The target is riboflavin kinase from Thermoprotei.

Target sequence: MRILLKARYIKGFDKARYFMRLEPYKNIFRQYLGKDPFEGTFNIKVQNISYKDLVNKCKNTMTIPDFHYNGRILGGLYIWRGEMKDLGEILVIRPFRSSHEEDVLEIVSDKIISKSLDVKPGDLIELYIDC

Starting minibinder sequence: QEVLSPDSFFNKFKRAVRQVKKRYSTPEEYREAFRPIAKELLRELGLDSEEVAKEMVEDMMKELRAQ

Modelled complex:
């Protein structure tokens, strides 16, 4: 089931940008996205819904558990397939250990979203997810 | 064993920036202090690249101005 989310773009340090350079995360996102991901995420604050609501209600929630890489344990995450107008297919993610508020999600794309859509922090955006 | 995550890494990053901000006062001093710190944090991730280290120093400068 496809649902529409309304959100605002959040300015801040892209905590994931260095992790997106690690091969296991790039491989996971490439597998689900079907394209090479840009090495960073686009943070959004979603209106009137939390990541826990999505996990509980969406049948198509994908879960990547914690896993081993080079003698370390890397954190897992939730993933949803999605789409944005004028951008195409995206992934929406929520890392298990994110310290963001529960209504914050991250978007993975093959493109630099802020540049591609010419949006600034605080702008309202819309996206669809495969719930 | 400790799970390595973007948040745990970013907490180390923020603490390092706070310490440099307390100790120094000019952009030149900040960059000089950040260089070895960035290299160590990246080594912990397995990202041994001079180009990525320079990028991280500039991210640390941005974080310092935001604090």
């Amino acid at each position: 089931m496809r649902i529409l989310l309304k959100a605002r773009y959040i300015k801040g340090f892209d905590k994931a940008r260095y992790f997106m350079r690690l091969e296991p995360y790039k491989n996971i996102f490439r597998q689900y996205l079907g394209k090479d991901p840009f090495e960073g995420t686009f943070n959004i604050k979603v209106q009137n819904i939390s990541y826990k609501d999505l996990v509980n209600k969406c049948k198509n929630t994908m879960t990547i558990p914690d896993f081993h890489y080079n003698g370390r344990i890397l954190g897992g995450l939730y993933i949803w397939r999605g789409e944005m107008k004028d951008l195409g297919e995206i992934l929406v993610i929520r890392p298990f250990r994110s310290s963001h508020e529960e209504d914050v999600l991250e978007i993975v794309s093959d493109k630099i979203i802020s540049k591609s859509l010419d949006v600034k922090p605080g702008d309202l955006i819309e996206l669809y997810i495969d719930c | 064993q400790e799970v390595l995550s973007p948040d745990s890494f970013f907490n180390k990053f923020k603490r390092a920036v706070r310490q440099v901000k307390k100790r120094y006062s000019t952009p030149e001093e900040y960059r000089e202090a950040f260089r070895p710190i960035a290299k160590e944090l990246l080594r912990e991730l397995g990202l041994d690249s001079e180009e990525v280290a320079k990028e991280m120093v500039e991210d640390m400068m941005k974080e310092l101005r935001a604090q």

Every structure described here is a computed model of target and binder together, and every binding outcome is a prediction drawn from those models.

## Round 1: K62E and E63I

The substitutions K62E and E63I, both in the binder's third helix, together gave a predicted gain in affinity. Neither Lys62 nor Glu63 had kept a steady contact with the target. Glu62 made none either, but Ile63 settled against the target's Phe13. Elsewhere, binder Leu4 reached target Arg72 and binder Phe9 reached target Tyr18, while binder Met56 lost its backbone hydrogen bond to that tyrosine.

A branched hydrocarbon suits an aromatic ring better than a carboxylate does, so Ile63 was a plausible contributor, although the two substitutions were not tested separately. This design became the current lead.

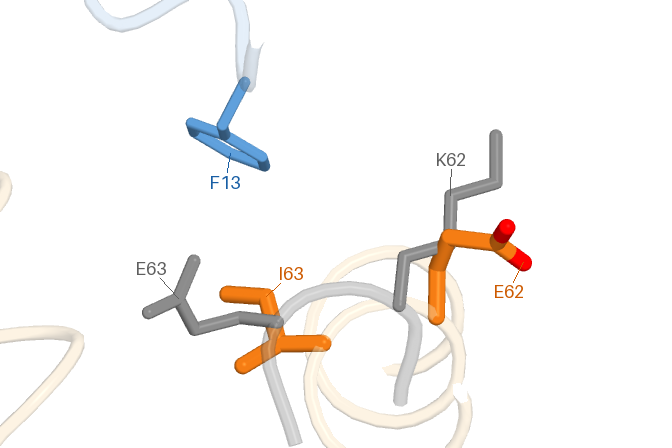
K62E and E63I near target Phe13, with old side chains in gray, new ones in orange and target residues in blue. Dashes in these pictures mark polar contacts in a single prediction; the text counts only contacts that most of the models share.

## Round 2: R43A

R43A, in the second helix, left predicted affinity about where it was. Binder Arg43 had formed a hydrogen bond to target Arg72 through its backbone, and alanine did the same. A bond made by the main chain can survive the removal of a long side chain, which probably explains the tolerance. Binder Leu42 also came against target Tyr18, but the substitution was not kept.

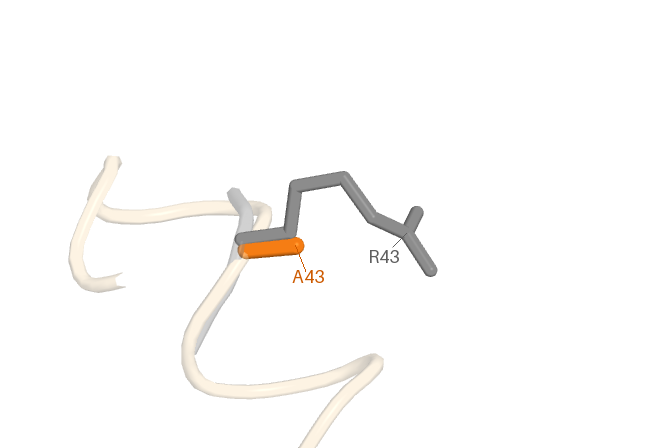
R43A, with no target residue close enough to be drawn.

## Round 3: P6L

With P6L, predicted affinity fell sharply. Pro6, at the start of the first helix, had rested against the target's Lys15, Ala16 and Phe19. Leucine kept the alanine and phenylalanine contacts but lost the lysine. Proline is compact, restrains the backbone and fits well in the first turn of a helix, so its shape may have mattered more here than hydrophobicity alone. The current lead retained Pro6.

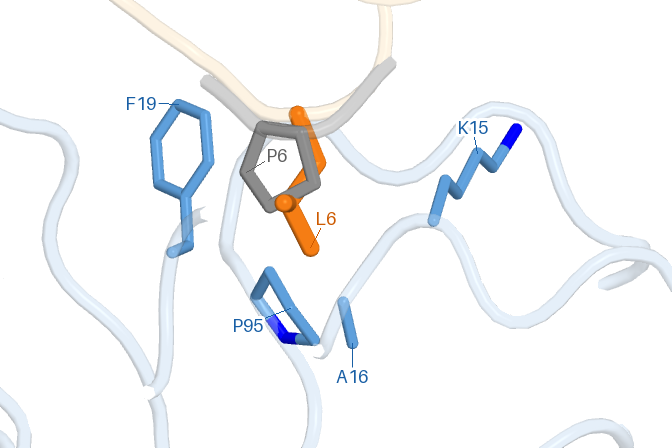
P6L beside target Lys15, Ala16, Phe19 and Pro95.

## Round 4: L47K

L47K, in the loop between the second and third helices, brought a large predicted loss. Binder Leu47 had lain against target Arg21 and Leu22, whereas lysine touched only Leu22. The stem of an arginine offers a nonpolar surface for a leucine to cover, but its tip is positively charged. Lysine probably both fitted that surface less well and brought a like charge into the neighborhood. Leu47 stayed.

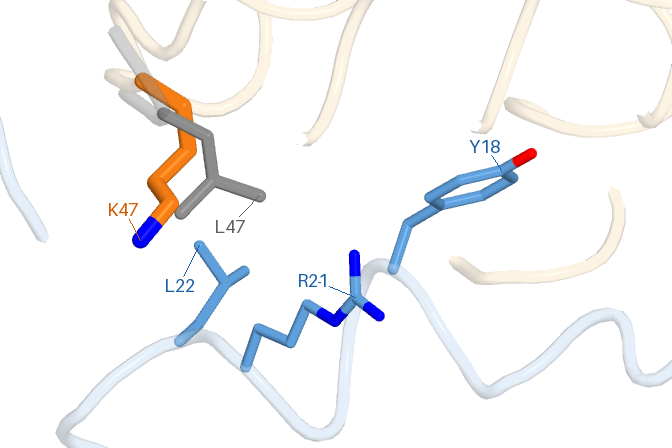
L47K with target Tyr18, Arg21 and Leu22.

## Round 5: F13Q

Predicted affinity rose with F13Q, in the first helix. The binder's Phe13 had only grazed the target's own Phe13, and the new glutamine only grazed target Tyr18.

The clearer changes were elsewhere. Binder Glu44 met target Arg72, binder Leu45 met target Leu22, and binder Met56 regained its backbone hydrogen bond to Tyr18. In exchange, binder Phe9 left Tyr18, binder Asp59 left target Phe13, and binder Arg43 lost its bond to Arg72. Removing a bulky ring may have let the helices settle differently, since glutamine's own contact hardly explained the result. F13Q joined K62E and E63I in the current lead.

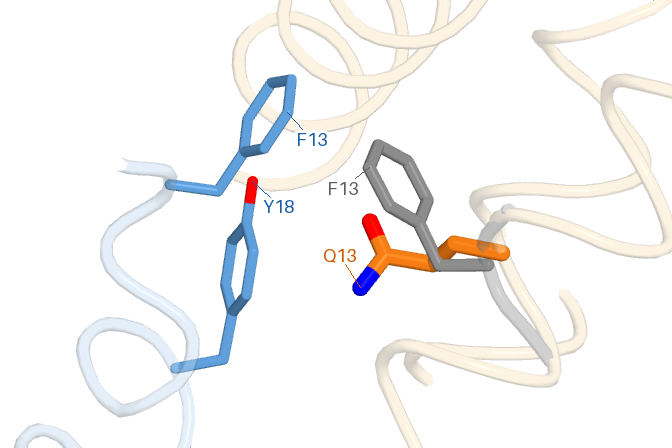
F13Q in the binder, next to the target's Phe13 and Tyr18.

## Round 6: L45E

L45E, in the second helix, lowered predicted affinity steeply. Binder Leu45 had covered target Phe19 and Leu22, and glutamate gave up both for a salt bridge with target Arg72. Binder Leu4 also left Phe19, and binder Pro6 and Asp7 lost their hold on target Lys15. New contacts from binder Pro6 to target Pro95 and from binder Phe9 to target Tyr18 did not make up the difference.

A salt bridge must compete with water, and this one was apparently a poor trade for covering a hydrophobic patch. The substitution was dropped.

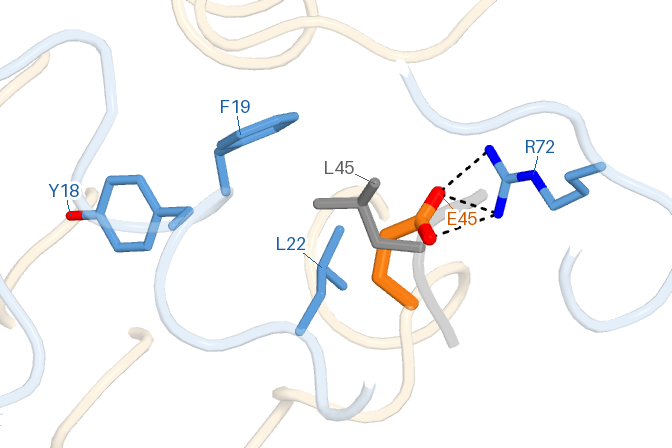
L45E among target Tyr18, Phe19, Leu22 and Arg72.

## Round 7: R43A

R43A, now made in the design carrying Gln13, produced no appreciable change in predicted affinity. In this background, neither arginine nor alanine held a steady contact with the target. Binder Val52 picked up target Arg21 while binder Leu47 let go of target Tyr18. The arginine side chain thus looked dispensable in both backgrounds, but removing it offered nothing, and it remained.

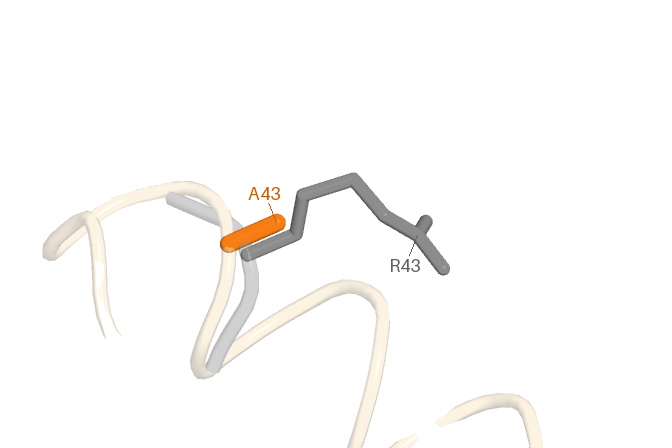
R43A, with no target residue within drawing distance.

## Round 8: S8D

The prediction for S8D, in the first helix, was essentially unchanged. Neither serine nor aspartate engaged the target steadily, so the added negative charge had no evident partner. Binder Val3 gained a contact with target Leu74, and binder Glu44 lost one with target Arg72. The current lead kept Ser8.

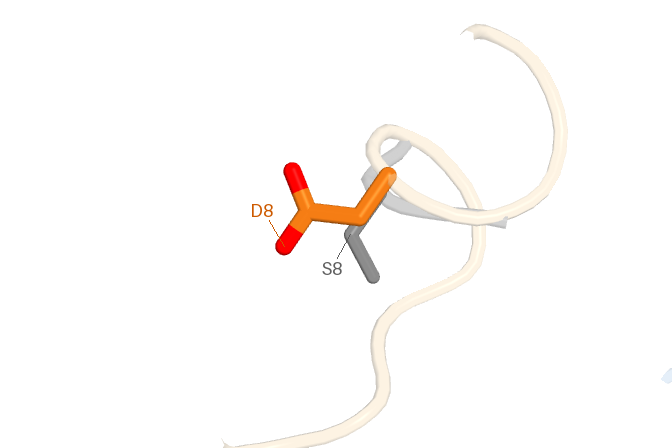
S8D, with no target residue near enough to appear.

## Round 9: E2K

Reversing a charge in the binder's N-terminal loop with E2K made little difference to predicted affinity. Glu2 had just brushed target Ile73, and lysine did likewise. With so marginal a contact, the sign of the charge seemed unimportant. The substitution was not carried forward.

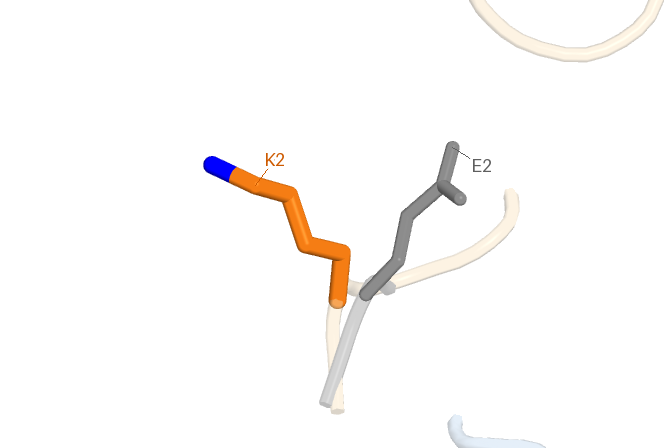
E2K, shown without target residues because none is close enough.

## Round 10: S5G and F9L

Combining S5G in the N-terminal loop with F9L in the first helix led to a predicted loss. Binder Ser5 had sat against target Arg97, while glycine only skimmed target Phe19. Leu9 preserved the Phe19 contact that Phe9 had made and added target Tyr18. However, binder Leu4, Glu44 and Leu45 lost their contacts with target Phe19, Arg72 and Leu22, respectively.

Glycine may have loosened the loop, or leucine may have replaced the aromatic ring imperfectly. The pairing left the cause open, and neither substitution was kept.

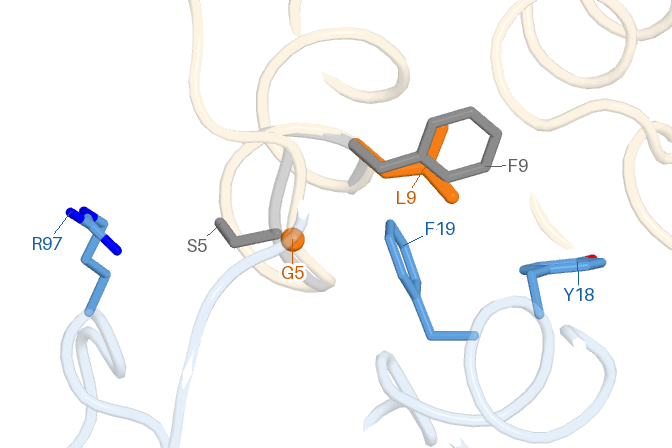
S5G and F9L with target Tyr18, Phe19 and Arg97.

## Round 11: E44Q

E44Q, in the second helix, was neutral for predicted affinity. Binder Glu44 had leaned on target Arg72, and Gln44 instead made a backbone hydrogen bond to it. The glutamate had not formed a salt bridge there, which may be why its charge could be removed at no clear cost. Glu44 stayed in the current lead.

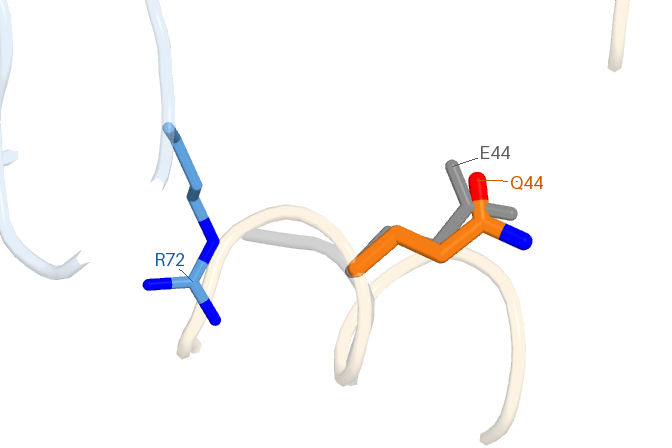
E44Q beside target Arg72.

## Round 12: V3Y and L45Q

A large predicted loss followed the pair V3Y and L45Q. Binder Val3, in the N-terminal loop, had fitted against target Ile73 and Arg97, and binder Leu45 against target Phe19 and Leu22. The variant could not be placed reliably on the target, so its new contacts could not be read.

A polar residue at position 45 would be expected to cover the hydrophobic patch poorly, in keeping with L45E. Tyrosine might also have been too large for the valine's place, but its share was unknown. Both substitutions were discarded.

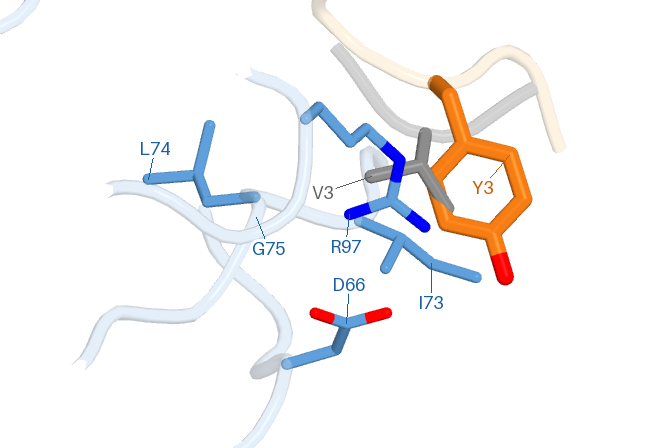
V3Y with target Asp66, Ile73, Leu74, Gly75 and Arg97.

## Round 13: F10V and E55K

Predicted affinity was much lower with F10V in the first helix and E55K in the third. Val10 still touched target Phe13 and Lys15, as Phe10 had, though with a smaller side chain. Binder Glu55 had formed salt bridges with target Arg17 and Arg21, and lysine replaced those with a positive charge close to Arg21. Nearby contacts shifted too, with binder Glu62 leaving target Phe13 and binder Asp59 moving onto it.

Turning attraction into repulsion was a likely cause, though the loss of the phenylalanine ring may have contributed. The current lead was unchanged.

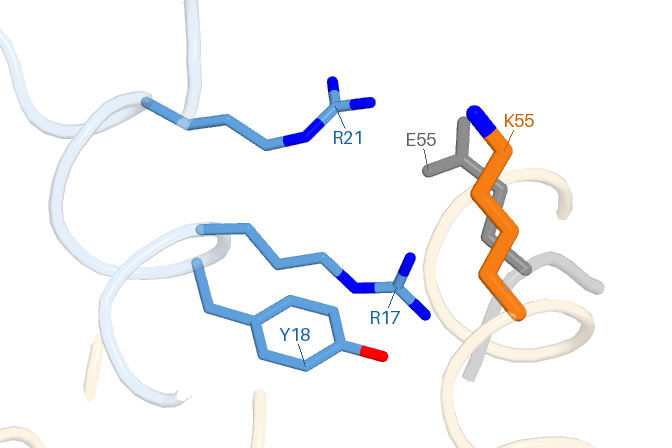
E55K near target Arg17, Tyr18 and Arg21.

## Round 14: E55D and D59E

Exchanging the third helix's acids through E55D and D59E held predicted affinity roughly level. The shorter Asp55 lost the salt bridges to target Arg17 and Arg21 and made only glancing contact with Arg17 and Tyr18. The longer Glu59 lost Asp59's salt bridge to Arg17, but kept the hydrogen bond to Tyr18 and lay against target Phe13 and Tyr18. Among other shifts, binder Phe9 reached Tyr18 and binder Met56 lost its backbone bond to it.

These salt bridges therefore appeared replaceable, at least with both residues still acidic and new packing available. The pair was not adopted.

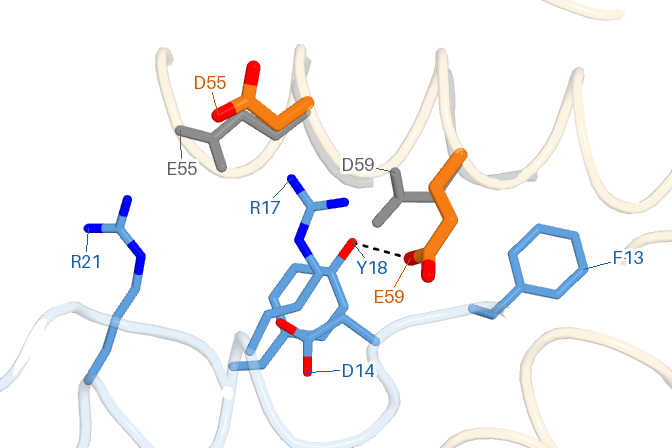
E55D and D59E with target Phe13, Asp14, Arg17, Tyr18 and Arg21.

## Round 15: E62A

E62A gave neither a predicted gain nor a loss. In the current lead, binder Glu62 had come to rest on target Phe13, and alanine scarcely reached it. That contact evidently counted for little. The result suggested that the glutamate side chain was not what sustained the gain from round 1, although it did not test the effect of removing the original lysine. Glu62 was retained.

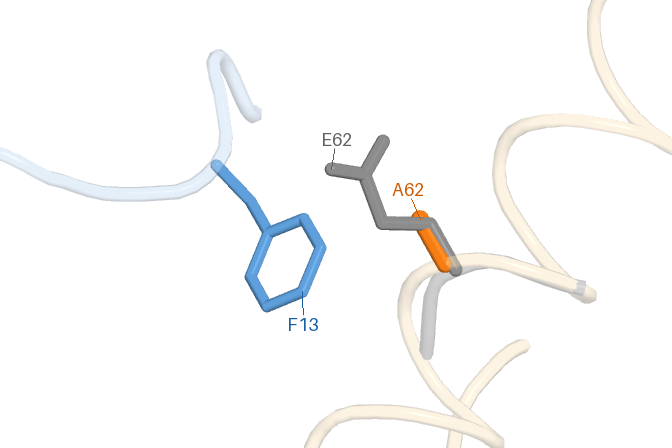
E62A next to target Phe13.

## Round 16: L4S and L47Q

Together, the loop substitutions L4S and L47Q caused a steep predicted loss. Binder Leu4 had nestled against target Phe19, Arg72 and Leu74 while its backbone hydrogen-bonded to the backbone of target Ile73 and Gly75. Serine preserved those bonds and the Phe19 contact, but lost Arg72 and Leu74. Binder Leu47 had touched target Tyr18, Arg21 and Leu22, whereas glutamine found no steady partner.

Backbone pairing apparently could not compensate for the lost nonpolar packing. The blame could not be divided, though L47K had already shown position 47 to be sensitive. Both leucines stayed.

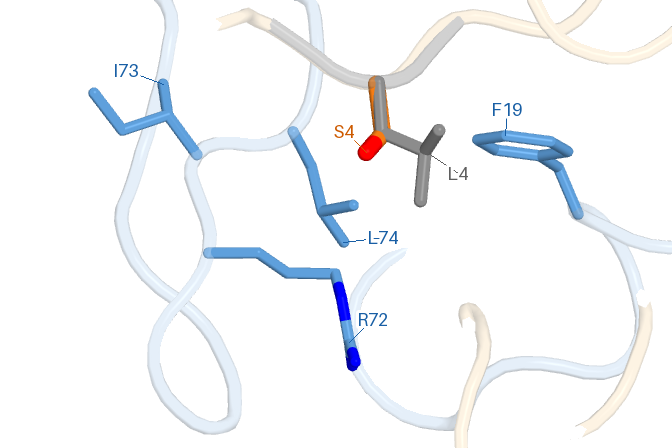
L4S with target Phe19, Arg72, Ile73 and Leu74.

## Round 17: D7Q

With D7Q, in the first helix, predicted affinity remained about the same. Binder Asp7 had made a salt bridge with target Lys15, touched Ser98 and Ser99, and hydrogen-bonded to both the side chain and backbone of Ser99. Glutamine lost Ser98 but touched and hydrogen-bonded to Lys15 and Ser99. A neutral polar group thus seemed able to stand in for the charge. The current lead kept Asp7.

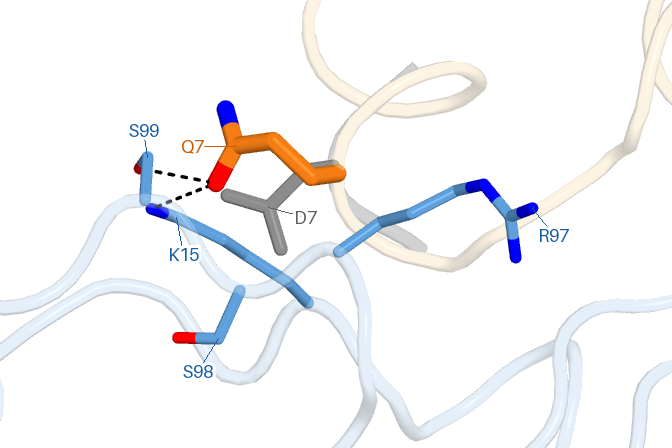
D7Q among target Lys15, Arg97, Ser98 and Ser99.

## Round 18: M56F

M56F, in the third helix, resulted in far lower predicted affinity. Like methionine, phenylalanine lay against target Tyr18 and bonded to it through the backbone, so the local contacts did not explain the loss. Farther away, binder Phe10 gained target Tyr18 and Phe19, binder Pro6 lost target Lys15 and Ala16, and binder Asp7 lost its salt bridge to Lys15.

A rigid ring in place of flexible methionine may have displaced the first helix. The substitution was set aside.

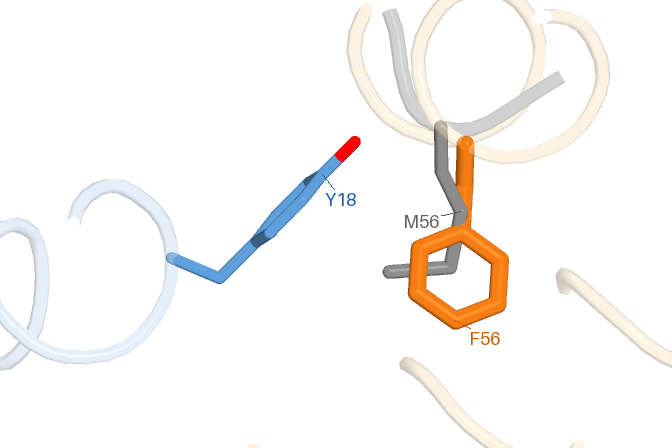
M56F beside target Tyr18.

## Round 19: S5N

S5N, in the N-terminal loop, yielded a predicted gain. Asparagine sat against target Arg97 just as serine had, while binder Glu44 lost target Arg72 and binder Leu45 lost target Leu22. These contacts offered no clear reason for the improvement. Both serine and asparagine can cap the start of a helix, and asparagine may have done so more favorably here or fitted Arg97 better. This design became the current lead.

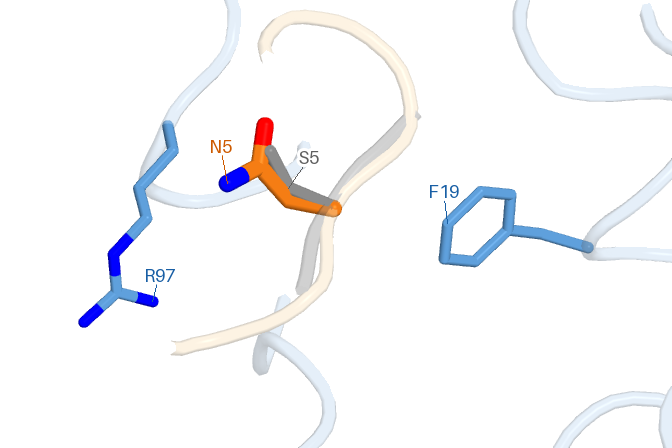
S5N with target Phe19 and Arg97.

## The final design

The best design overall carried S5N, F13Q, K62E and E63I. Its predicted affinity was far higher than that of the starting binder, and its interface was modeled with confidence.

Final sequence: QEVLNPDSFFNKQKRAVRQVKKRYSTPEEYREAFRPIAKELLRELGLDSEEVAKEMVEDMMEILRAQ

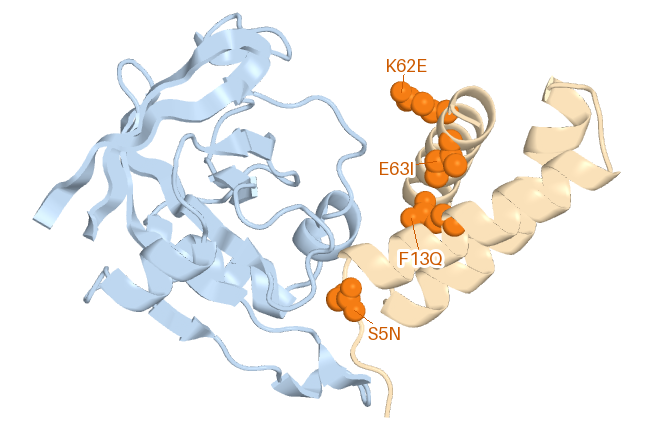
The whole final complex, with the target in pale blue, the binder in pale orange and the side chains that differ from the start as orange spheres.

## What this target wants from a binder

The predictions favored nonpolar cover for the target's Tyr18, Phe19 and Leu22 and the stem of Arg21. Leucines at binder positions 45 and 47 supplied much of it, and every variant with a polar or charged residue at either site suffered a large predicted loss. Shape also mattered: proline was preferred to leucine at position 6, and methionine to phenylalanine at position 56.

In the models, binder Val3 and Leu4 held the target's Arg72 to Gly75 segment through side-chain packing and Leu4's backbone hydrogen bonds. Binder Phe9 lay on target Phe19, and binder Phe10 and Ile63 on target Phe13. Hydrophobic residues looked suitable at all these positions, though they were changed only in pairs. At binder position 5 the predictions favored asparagine over serine, and at position 13 glutamine over phenylalanine.

The polar contacts allowed more latitude. Aspartate or glutamine served at binder position 7, opposite target Lys15 and Ser99, and either arrangement of the acids at 55 and 59 suited the surface around target Arg17 and Arg21. Binder positions 2, 8, 43, 44 and 62 tolerated the single substitutions tried. The predictions argued against placing positive charge near target Arg21, adding bulk at binder positions 6 and 56, and trading hydrophobic packing for a salt bridge.